# Matching a Mixed Surface: A Minibinder Against a GNAT Acetyltransferase

## The site and its chemistry

A flat, purely greasy patch asks a binder for one thing: more grease. The surface considered here asked for several things at once. Nonpolar side chains sat among acids and bases, and stretches of the target's backbone were open to hydrogen bonding. A side chain that suited one spot could be wrong a few ångströms away, so each position had to be read against its own neighbors.

The target was a GNAT family N-acetyltransferase from Mammaliicoccus sciuri, possibly just one domain of it. Enzymes of this family move an acetyl group from acetyl-CoA onto an amine.

Target sequence: MKYRNAVEQDLIKIVNLLKDDFLDENREYEGEILDDKYRQALVDIEKQEGNNFIVVEKEDDIVACFQLTIIPSLSRSGTKRAQIESVRVKYNLRGQGIGKEIIREAIHMAKIEGCGLIQLTSDKQRIETHKFYEKLGFESSHYGYKYYL

The binder was a 92-residue minibinder that met the target through loops, two strands and one helix.

Starting binder sequence: MIEAYAERGFKVISSKTVKIKDDDGDEIEAKFEKLRNPEYPDYVRPRITFKDPDGEEYRKSFLARDKDVPTLEELISIARRIYNYLKKLKKQ

Folding the sequences together gives this model.
């Protein structure tokens, strides 16, 4: 599989991945509504050091994506951490080990970036997702809190 | 000498300077480097450097698998997008 930073031309496919189960049938009209804010978000990511939205290609098709952010910190004696977000595998390709391979690659990238740990959050109701990460060696050690602004 | 933590152990293995045009047709000079850490021989770190619209050095790097590294043309496209964005911020 090929791992590369997302480009503007990927945005329609990326948005379809992020919306996953609901939107395959709505594909034809996504371009007009999506371009302005998603294009701006991609450039914001591109200009930020240590923030990378990665698409995963297999046989010249985008099959998955994830976002990897490197977070310098003063805590734990200046230990760097990585954060994984927006992990998606194309719905019809789930259950083929693609997700496991992607997370292992993200962990290795974080190690190479000098991180001492990698972290994520997952919706409390997604039990199969929790089992998936636990099998990969992630520990559920902290609560996640959100405050909407 | 203190290395940037993200580039720790990575050393420049190639460098190329290219003149590119922004969206307004103005010429900018961008340097494209590859860095490698011998501990991770299957990875490289592409690095883009140019003077921003204020004349200050802008520098960005990211990690890539060696077999997945962007082409020079793809890196030029990234540099152009970042430069145009920085120009837009300056007008605000």
């Amino acid at each position: 599989m090929k791992y590369r930073n997302a480009v503007e031309q990927d945005l329609i496919k990326i948005v379809n991945l992020l919306k996953d189960d609901f939107l395959d049938e709505n594909r034809e009209y996504e371009g007009e509504i999506l371009d302005d804010k998603y294009r701006q978000a991609l450039v914001d990511i591109e200009k930020q050091e240590g923030n990378n939205f990665i698409v995963v290609e297999k046989e010249d098709d985008i099959v998955a994506c994830f976002q990897l952010t490197i977070i310098p910190s003063l805590s734990r004696s200046g230990t760097k951490r990585a954060q994984i977000e927006s992990v998606r595998v194309k719905y019809n390709l789930r259950g083929q080990g693609i997700g496991k391979e992607i997370i292992r690659e993200a962990i290795h990238m974080a190690k190479i970036e000098g991180c001492g740990l990698i972290q994520l959050t997952s919706d409390k109701q997604r039990i199969e997702t929790h089992k998936f990460y636990e099998k990969l060696g992630f520990e559920s050690s902290h609560y996640g809190y959100k405050y909407y602004l | 000498m203190i290395e940037a933590y993200a580039e720790r152990g990575f050393k420049v293995i190639s460098s190329k300077t290219v003149k590119i045009k922004d969206d307004d047709g103005d010429e900018i000079e961008a340097k494209f480097e590859k860095l490698r850490n011998p501990e991770y021989p299957d990875y490289v770190r592409p690095r883009i450097t140019f003077k921003d619209p204020d004349g200050e050095e802008y520098r960005k790097s990211f990690l890539a698998r060696d077999k997945d590294v962007p082409t020079l043309e793809e890196l030029i496209s990234i540099a152009r997008r970042i430069y145009n964005y920085l120009k837009k911020l300056k007008k605000q």

On the target, the nonpolar part of the site included V43, M109 and I112. Around them lay the acids E46, E49, E105 and E113 and the bases K2, K47 and K80. Backbone was within reach near M1 to Y3 and again from E46 to Q48.

Every structure and every outcome below was computed by a model; none was measured at the bench. In each round, one swap was compared with the parent sequence, meaning the best design up to that point. A swap was carried forward only if it was predicted to do better.

## Strand 3 and the N-terminal loop

The first round was R45Y, on the binder's strand 3. In the parent sequence, R45 formed a salt bridge with the target's E113. The predicted outcome of R45Y was a strongly destabilized complex with the target. The new Y45 still reached E113 through a hydrogen bond and lay against I112 and E113. A likely reason is charge: tyrosine is neutral and cannot replace a positive partner for an acid.

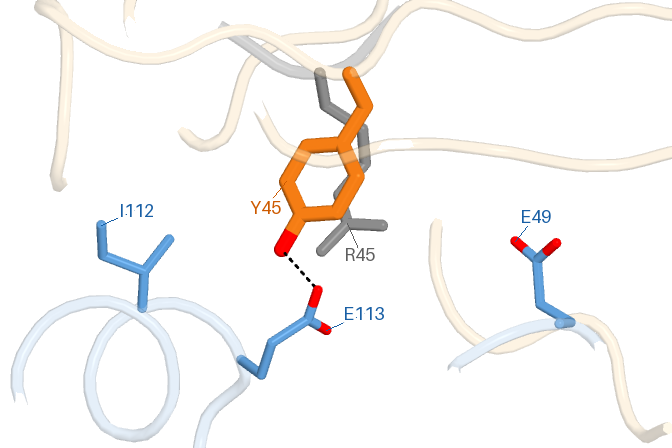
Close-up of R45Y, with the old side chain in gray, the new one in orange and the target's E49, I112 and E113 in blue. Dashes in these pictures mark polar contacts in a single prediction; some don't hold up in repeat predictions, and the text doesn't count them.

The next round moved to the binder's N-terminal loop with Y5W. Y5 had only slight contact with the target's K80 and E113. For variant Y5W, the predicted affinity was at parity with the parent sequence. W5 found more to touch, resting against the target's I70, P72 and K80. The contacts alone do not explain why this brought no predicted benefit.

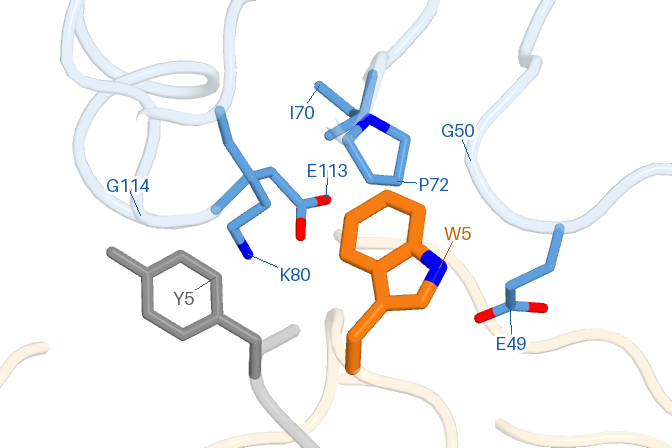
Close-up of Y5W, with the target's E49, G50, I70, P72, K80, E113 and G114 drawn.

## Along the helix

I78M came next, on the binder's helix. I78 made no lasting contact with the target. What I78M did to binding, according to the model, was strengthen it. M78 now lay against the target's E46, and the neighboring binder residue I82 gained contact with K47. Methionine is longer and more flexible than isoleucine, which probably helped it reach the target. M78 joined the parent sequence for the rounds that followed.

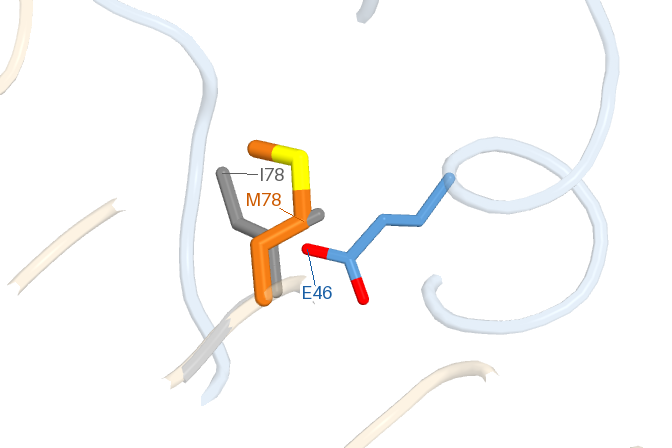
Close-up of I78M, with the target's E46 drawn.

Y85M was tried further along the same helix. Y85 hydrogen-bonded to the target's Q40 and D44 and lay against Q40, V43 and K47. Y85M was worth a look, because it was predicted to impair binding to the target. M85 kept only the contact with V43. Methionine has neither a hydroxyl group nor an aromatic ring, so it probably could not serve the polar and nonpolar neighbors together. Contacts made by Y58, M78 and I82 were lost as well.

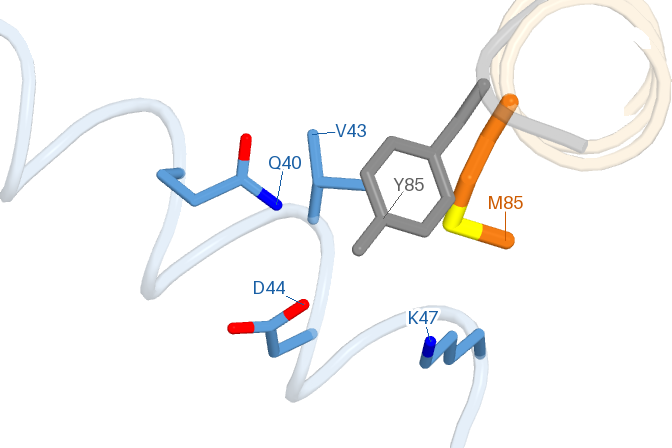
Close-up of Y85M, with the target's Q40, V43, D44 and K47 drawn.

L89D tested a position near the helix's end. L89 had no lasting contact with the target. The predicted outcome of L89D was a complex with the target left unchanged. D89 made no lasting contact either, which fits a position that seems to lie outside the working interface.

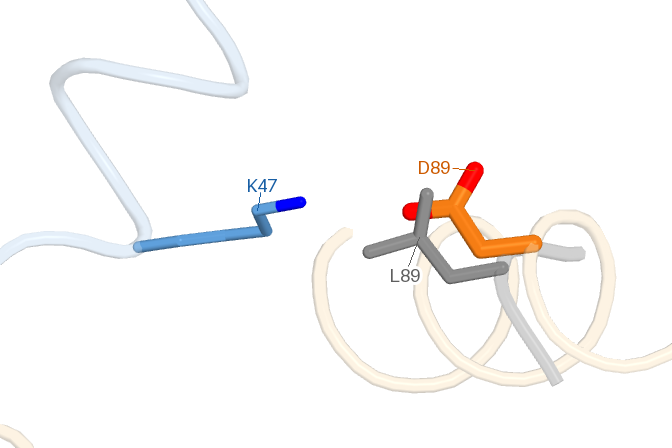
Close-up of L89D, with the target's K47 drawn.

## The loop again, and into strand 4

Y5W was then repeated, this time with M78 present in the parent sequence. Y5 now rested on the target's E49. Variant Y5W again gave predicted affinity at parity. W5 exchanged E49 for I70 and P72, two nonpolar neighbors. As before, the contacts do not show why a larger aromatic surface failed to help.

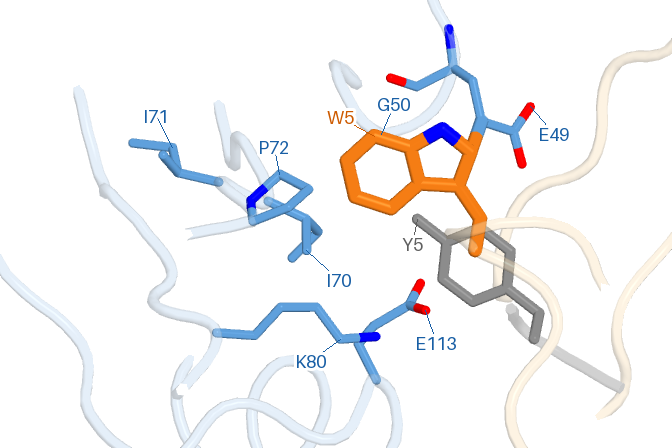
Close-up of Y5W in the later parent sequence, with the target's E49, G50, I70, I71, P72, K80 and E113 drawn.

S61K took the series to the binder's strand 4. S61 held the target's E49 with two hydrogen bonds, one from its backbone and one from its side chain. What S61K did to binding, in the model, was weaken it. K61 lay against E49, but both hydrogen bonds were gone. Opposite charges would normally attract, so the likelier cost was the loss of serine's small, polar fit.

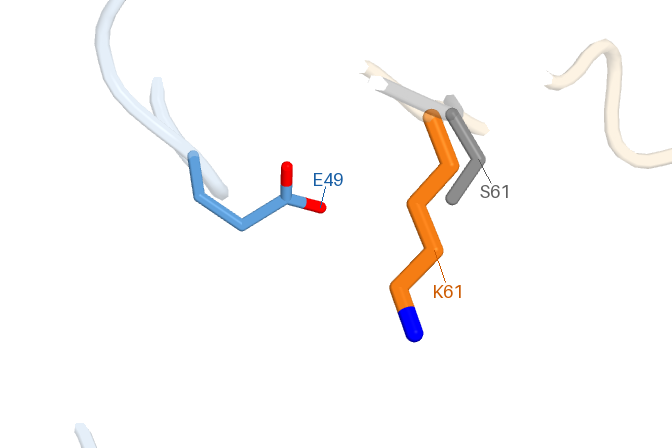
Close-up of S61K, with the target's E49 drawn.

R65S followed on the same strand. The side chain of R65 hydrogen-bonded to the backbone of the target's M1 and lay along Y3. R65S was worth a look, because it was predicted to impair binding to the target severely. S65 kept no lasting contact with the target, and several hydrogen bonds from Y43, Y58 and K60 shifted to new partners. Serine is probably too short to do the work of a long arginine here.

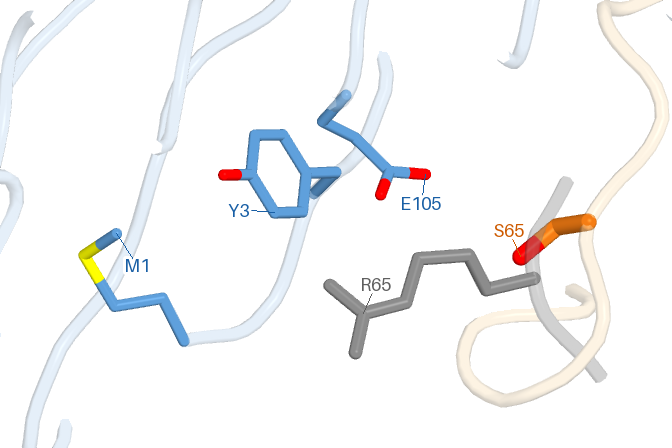
Close-up of R65S, with the target's M1, Y3 and E105 drawn.

Y5F returned to the loop, where Y5 rested on the target's E49. The predicted outcome of Y5F was an unchanged complex with the target. F5 settled against K80 instead. Phenylalanine is tyrosine without its hydroxyl group, so that group was probably not essential at this position.

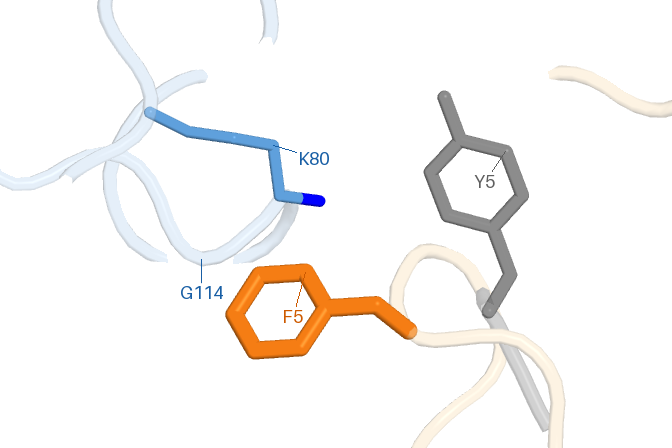
Close-up of Y5F, with the old binder laid onto the new pose and the target's K80 and G114 drawn.

## The greasy center of strand 4

L63I was a small change in shape. L63 sat against the target's M109, I112 and E113. Variant L63I came out at parity in predicted affinity. I63 kept its contact with I112 and E113 but lost M109. Isoleucine is as greasy as leucine and about the same size, which probably explains why it was tolerated.

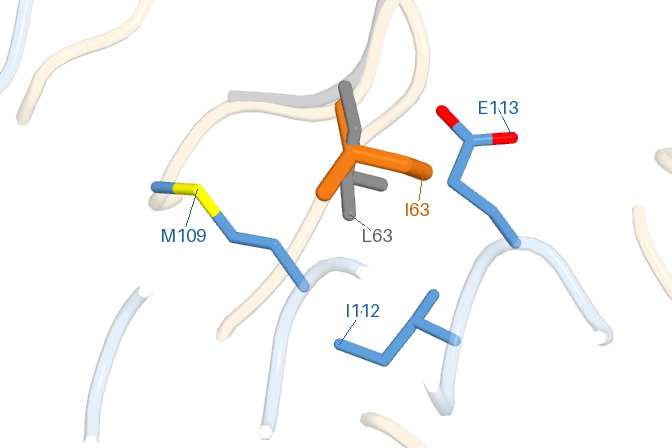
Close-up of L63I, with the target's M109, I112 and E113 drawn.

L63K then put a charge at the same position, in place of the leucine that touched M109, I112 and E113. What L63K was predicted to do to binding was weaken it greatly. The model could not place K63 with confidence, so its contacts cannot be read. Even with the acid E113 nearby, a charged side chain was probably a poor replacement for a greasy one beside M109 and I112.

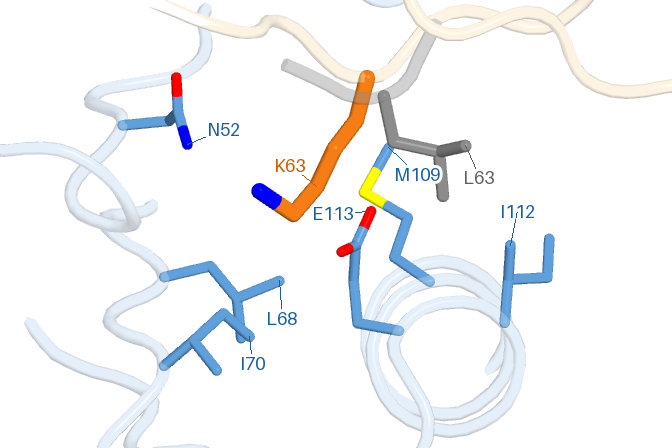
Close-up of L63K, with the target's N52, L68, I70, M109, I112 and E113 drawn.

## Loop, strand and helix revisited

Y5H tried a smaller, more polar ring where Y5 had rested on the target's E49. Y5H was worth a look, because it was not predicted to move binding to the target. H5 made no lasting contact at all. The prediction therefore did not seem to depend on what this side chain touched.

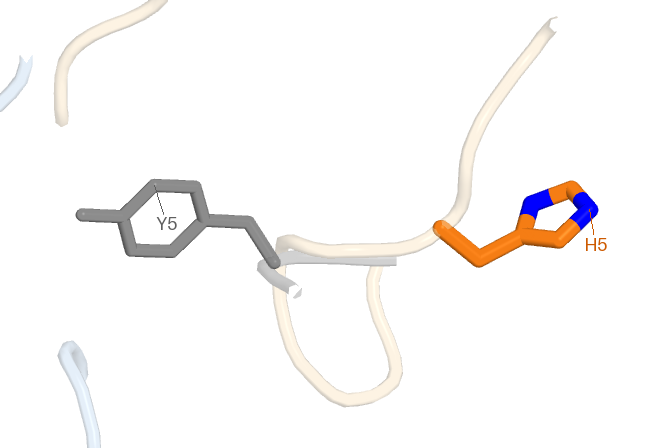
Close-up of Y5H, with the old binder laid onto the new pose and no target residue close enough to be drawn.

S61H revisited the serine that hydrogen-bonded to the target's E49 through both backbone and side chain. The predicted outcome of S61H was a complex with the target left unchanged. H61 kept both hydrogen bonds and also lay against E49. Keeping those bonds probably mattered more than the added bulk.

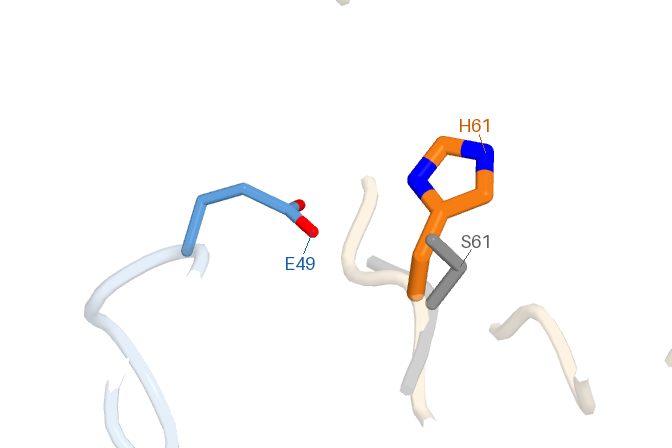
Close-up of S61H, with the target's E49 drawn.

D68N was set in a loop after strand 4. The side chain of D68 hydrogen-bonded to the backbone of the target's Y3, and it touched both K2 and Y3. For variant D68N, the model gave a large loss in predicted affinity. N68 kept the hydrogen bond and the contact with K2. What it lacked was the negative charge, a likely penalty beside a lysine. The binder's R65 also lost its hold on M1 and Y3, though it gained a salt bridge with E105.

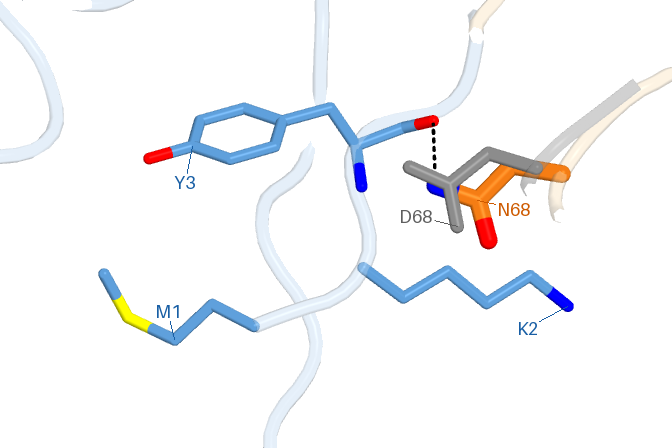
Close-up of D68N, with the target's M1, K2 and Y3 drawn.

I82N went back to the helix, where I82 lay against the target's E46 and K47. What I82N did to binding, by prediction, was weaken it. N82 hydrogen-bonded to E46, but the contact with K47 was gone. The new polar bond probably did not make up for the lost nonpolar surface.

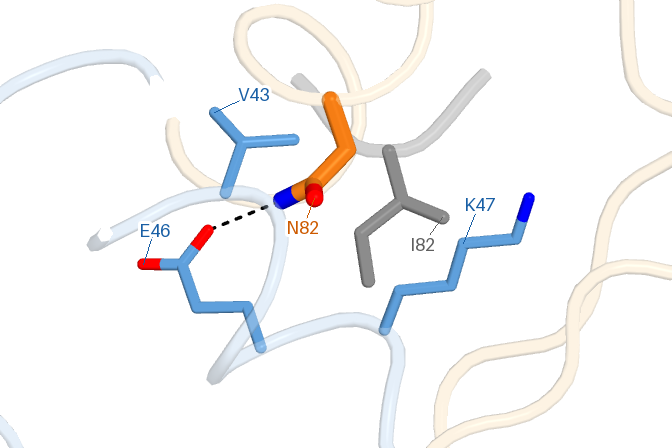
Close-up of I82N, with the target's V43, E46 and K47 drawn.

L63M kept the central position of strand 4 greasy, in place of the leucine that met M109, I112 and E113. L63M was worth a look, because it was predicted to impair binding to the target. M63 touched only I112. Its flexible chain may have filled the spot less well than leucine or isoleucine. Several neighboring contacts also shifted, so the cause is uncertain.

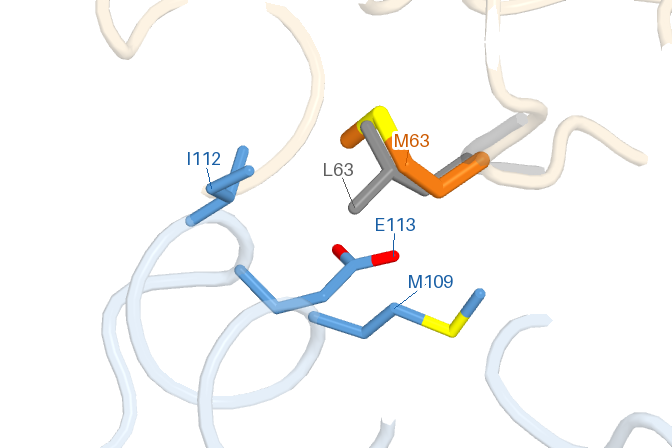
Close-up of L63M, with the target's M109, I112 and E113 drawn.

D68T made another neutral replacement for the aspartate that met K2 and Y3. The predicted outcome of D68T was a strongly destabilized complex with the target. T68, like N68, kept the hydrogen bond to Y3's backbone and the contact with K2. The missing negative charge is again the simplest explanation. R65 again lost its bond to M1.

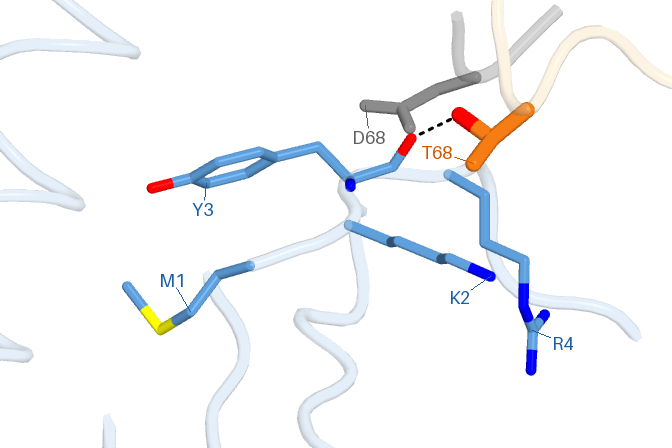
Close-up of D68T, with the target's M1, K2, Y3 and R4 drawn.

R81W replaced a charged residue on the helix with a large aromatic one. R81 formed a salt bridge with the target's E46. Variant R81W showed a gain in predicted affinity. W81 gave up that salt bridge, hydrogen-bonded to E8 and spread over E8, R39, L42 and V43. Its large aromatic surface probably suited the nonpolar L42 and V43. W81 was carried forward alongside M78.

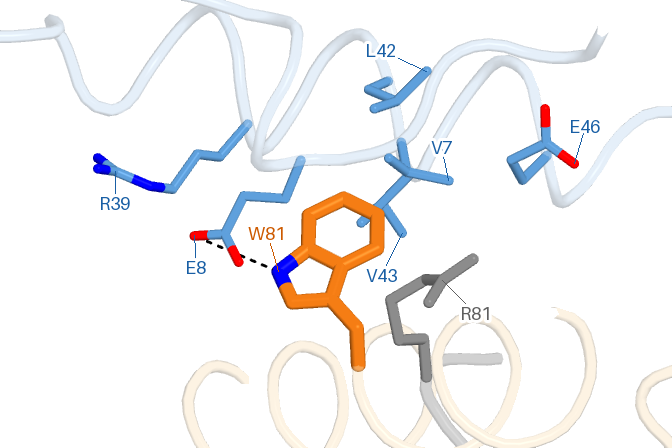
Close-up of R81W, with the target's V7, E8, R39, L42, V43 and E46 drawn.

## The final design

The best design overall carried I78M and R81W, and it was predicted to bind far better than the starting design. In its modelled complex, M78 had moved to the target's V7, while K60 formed a salt bridge with E46.

Final binder sequence: MIEAYAERGFKVISSKTVKIKDDDGDEIEAKFEKLRNPEYPDYVRPRITFKDPDGEEYRKSFLARDKDVPTLEELISMARWIYNYLKKLKKQ

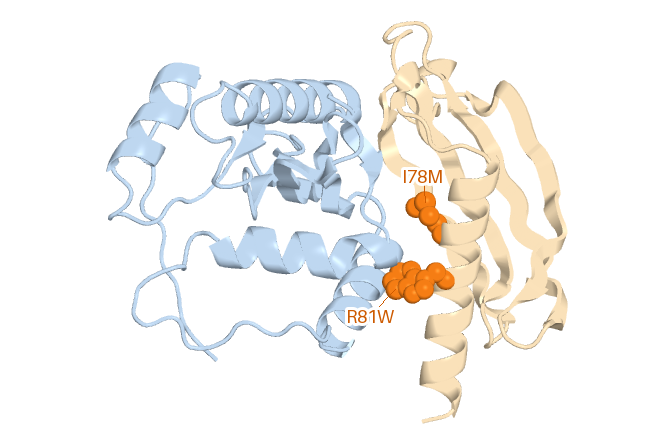
The whole final complex, with the target in pale blue, the binder in pale orange and the side chains that differ from the start shown as orange spheres.

## What this target wants from a binder

The predictions favor charge where the target offers an opposite charge. At position 45, arginine facing E113 was preferred to tyrosine. At 68, aspartate beside K2 was preferred to both neutral replacements, even though each kept the hydrogen bond to Y3. At 65, a long arginine that reached M1 and Y3 was preferred to a short serine.

At the center of strand 4, position 63 favors leucine or isoleucine against I112 and its neighbors. Lysine should be avoided, and methionine looked weaker. Position 61 favors a side chain that keeps the hydrogen bonds to E49: serine and histidine did, and lysine did not.

On the helix, the predictions favor reach and nonpolar surface: methionine at 78, tryptophan at 81 and isoleucine at 82. Tyrosine at 85 supplied both a ring and a hydroxyl group, and methionine was a poor substitute. R81W also shows that a salt bridge can be worth giving up when a larger side chain covers more of the target.

Position 5 accepted tryptophan, phenylalanine and histidine without a predicted change, and position 89 accepted aspartate, so neither looks like the place to seek gains. F10, Y40, Y43, Y58, K60 and F62 also touch the target in the final model, but none was varied, so their importance remains untested.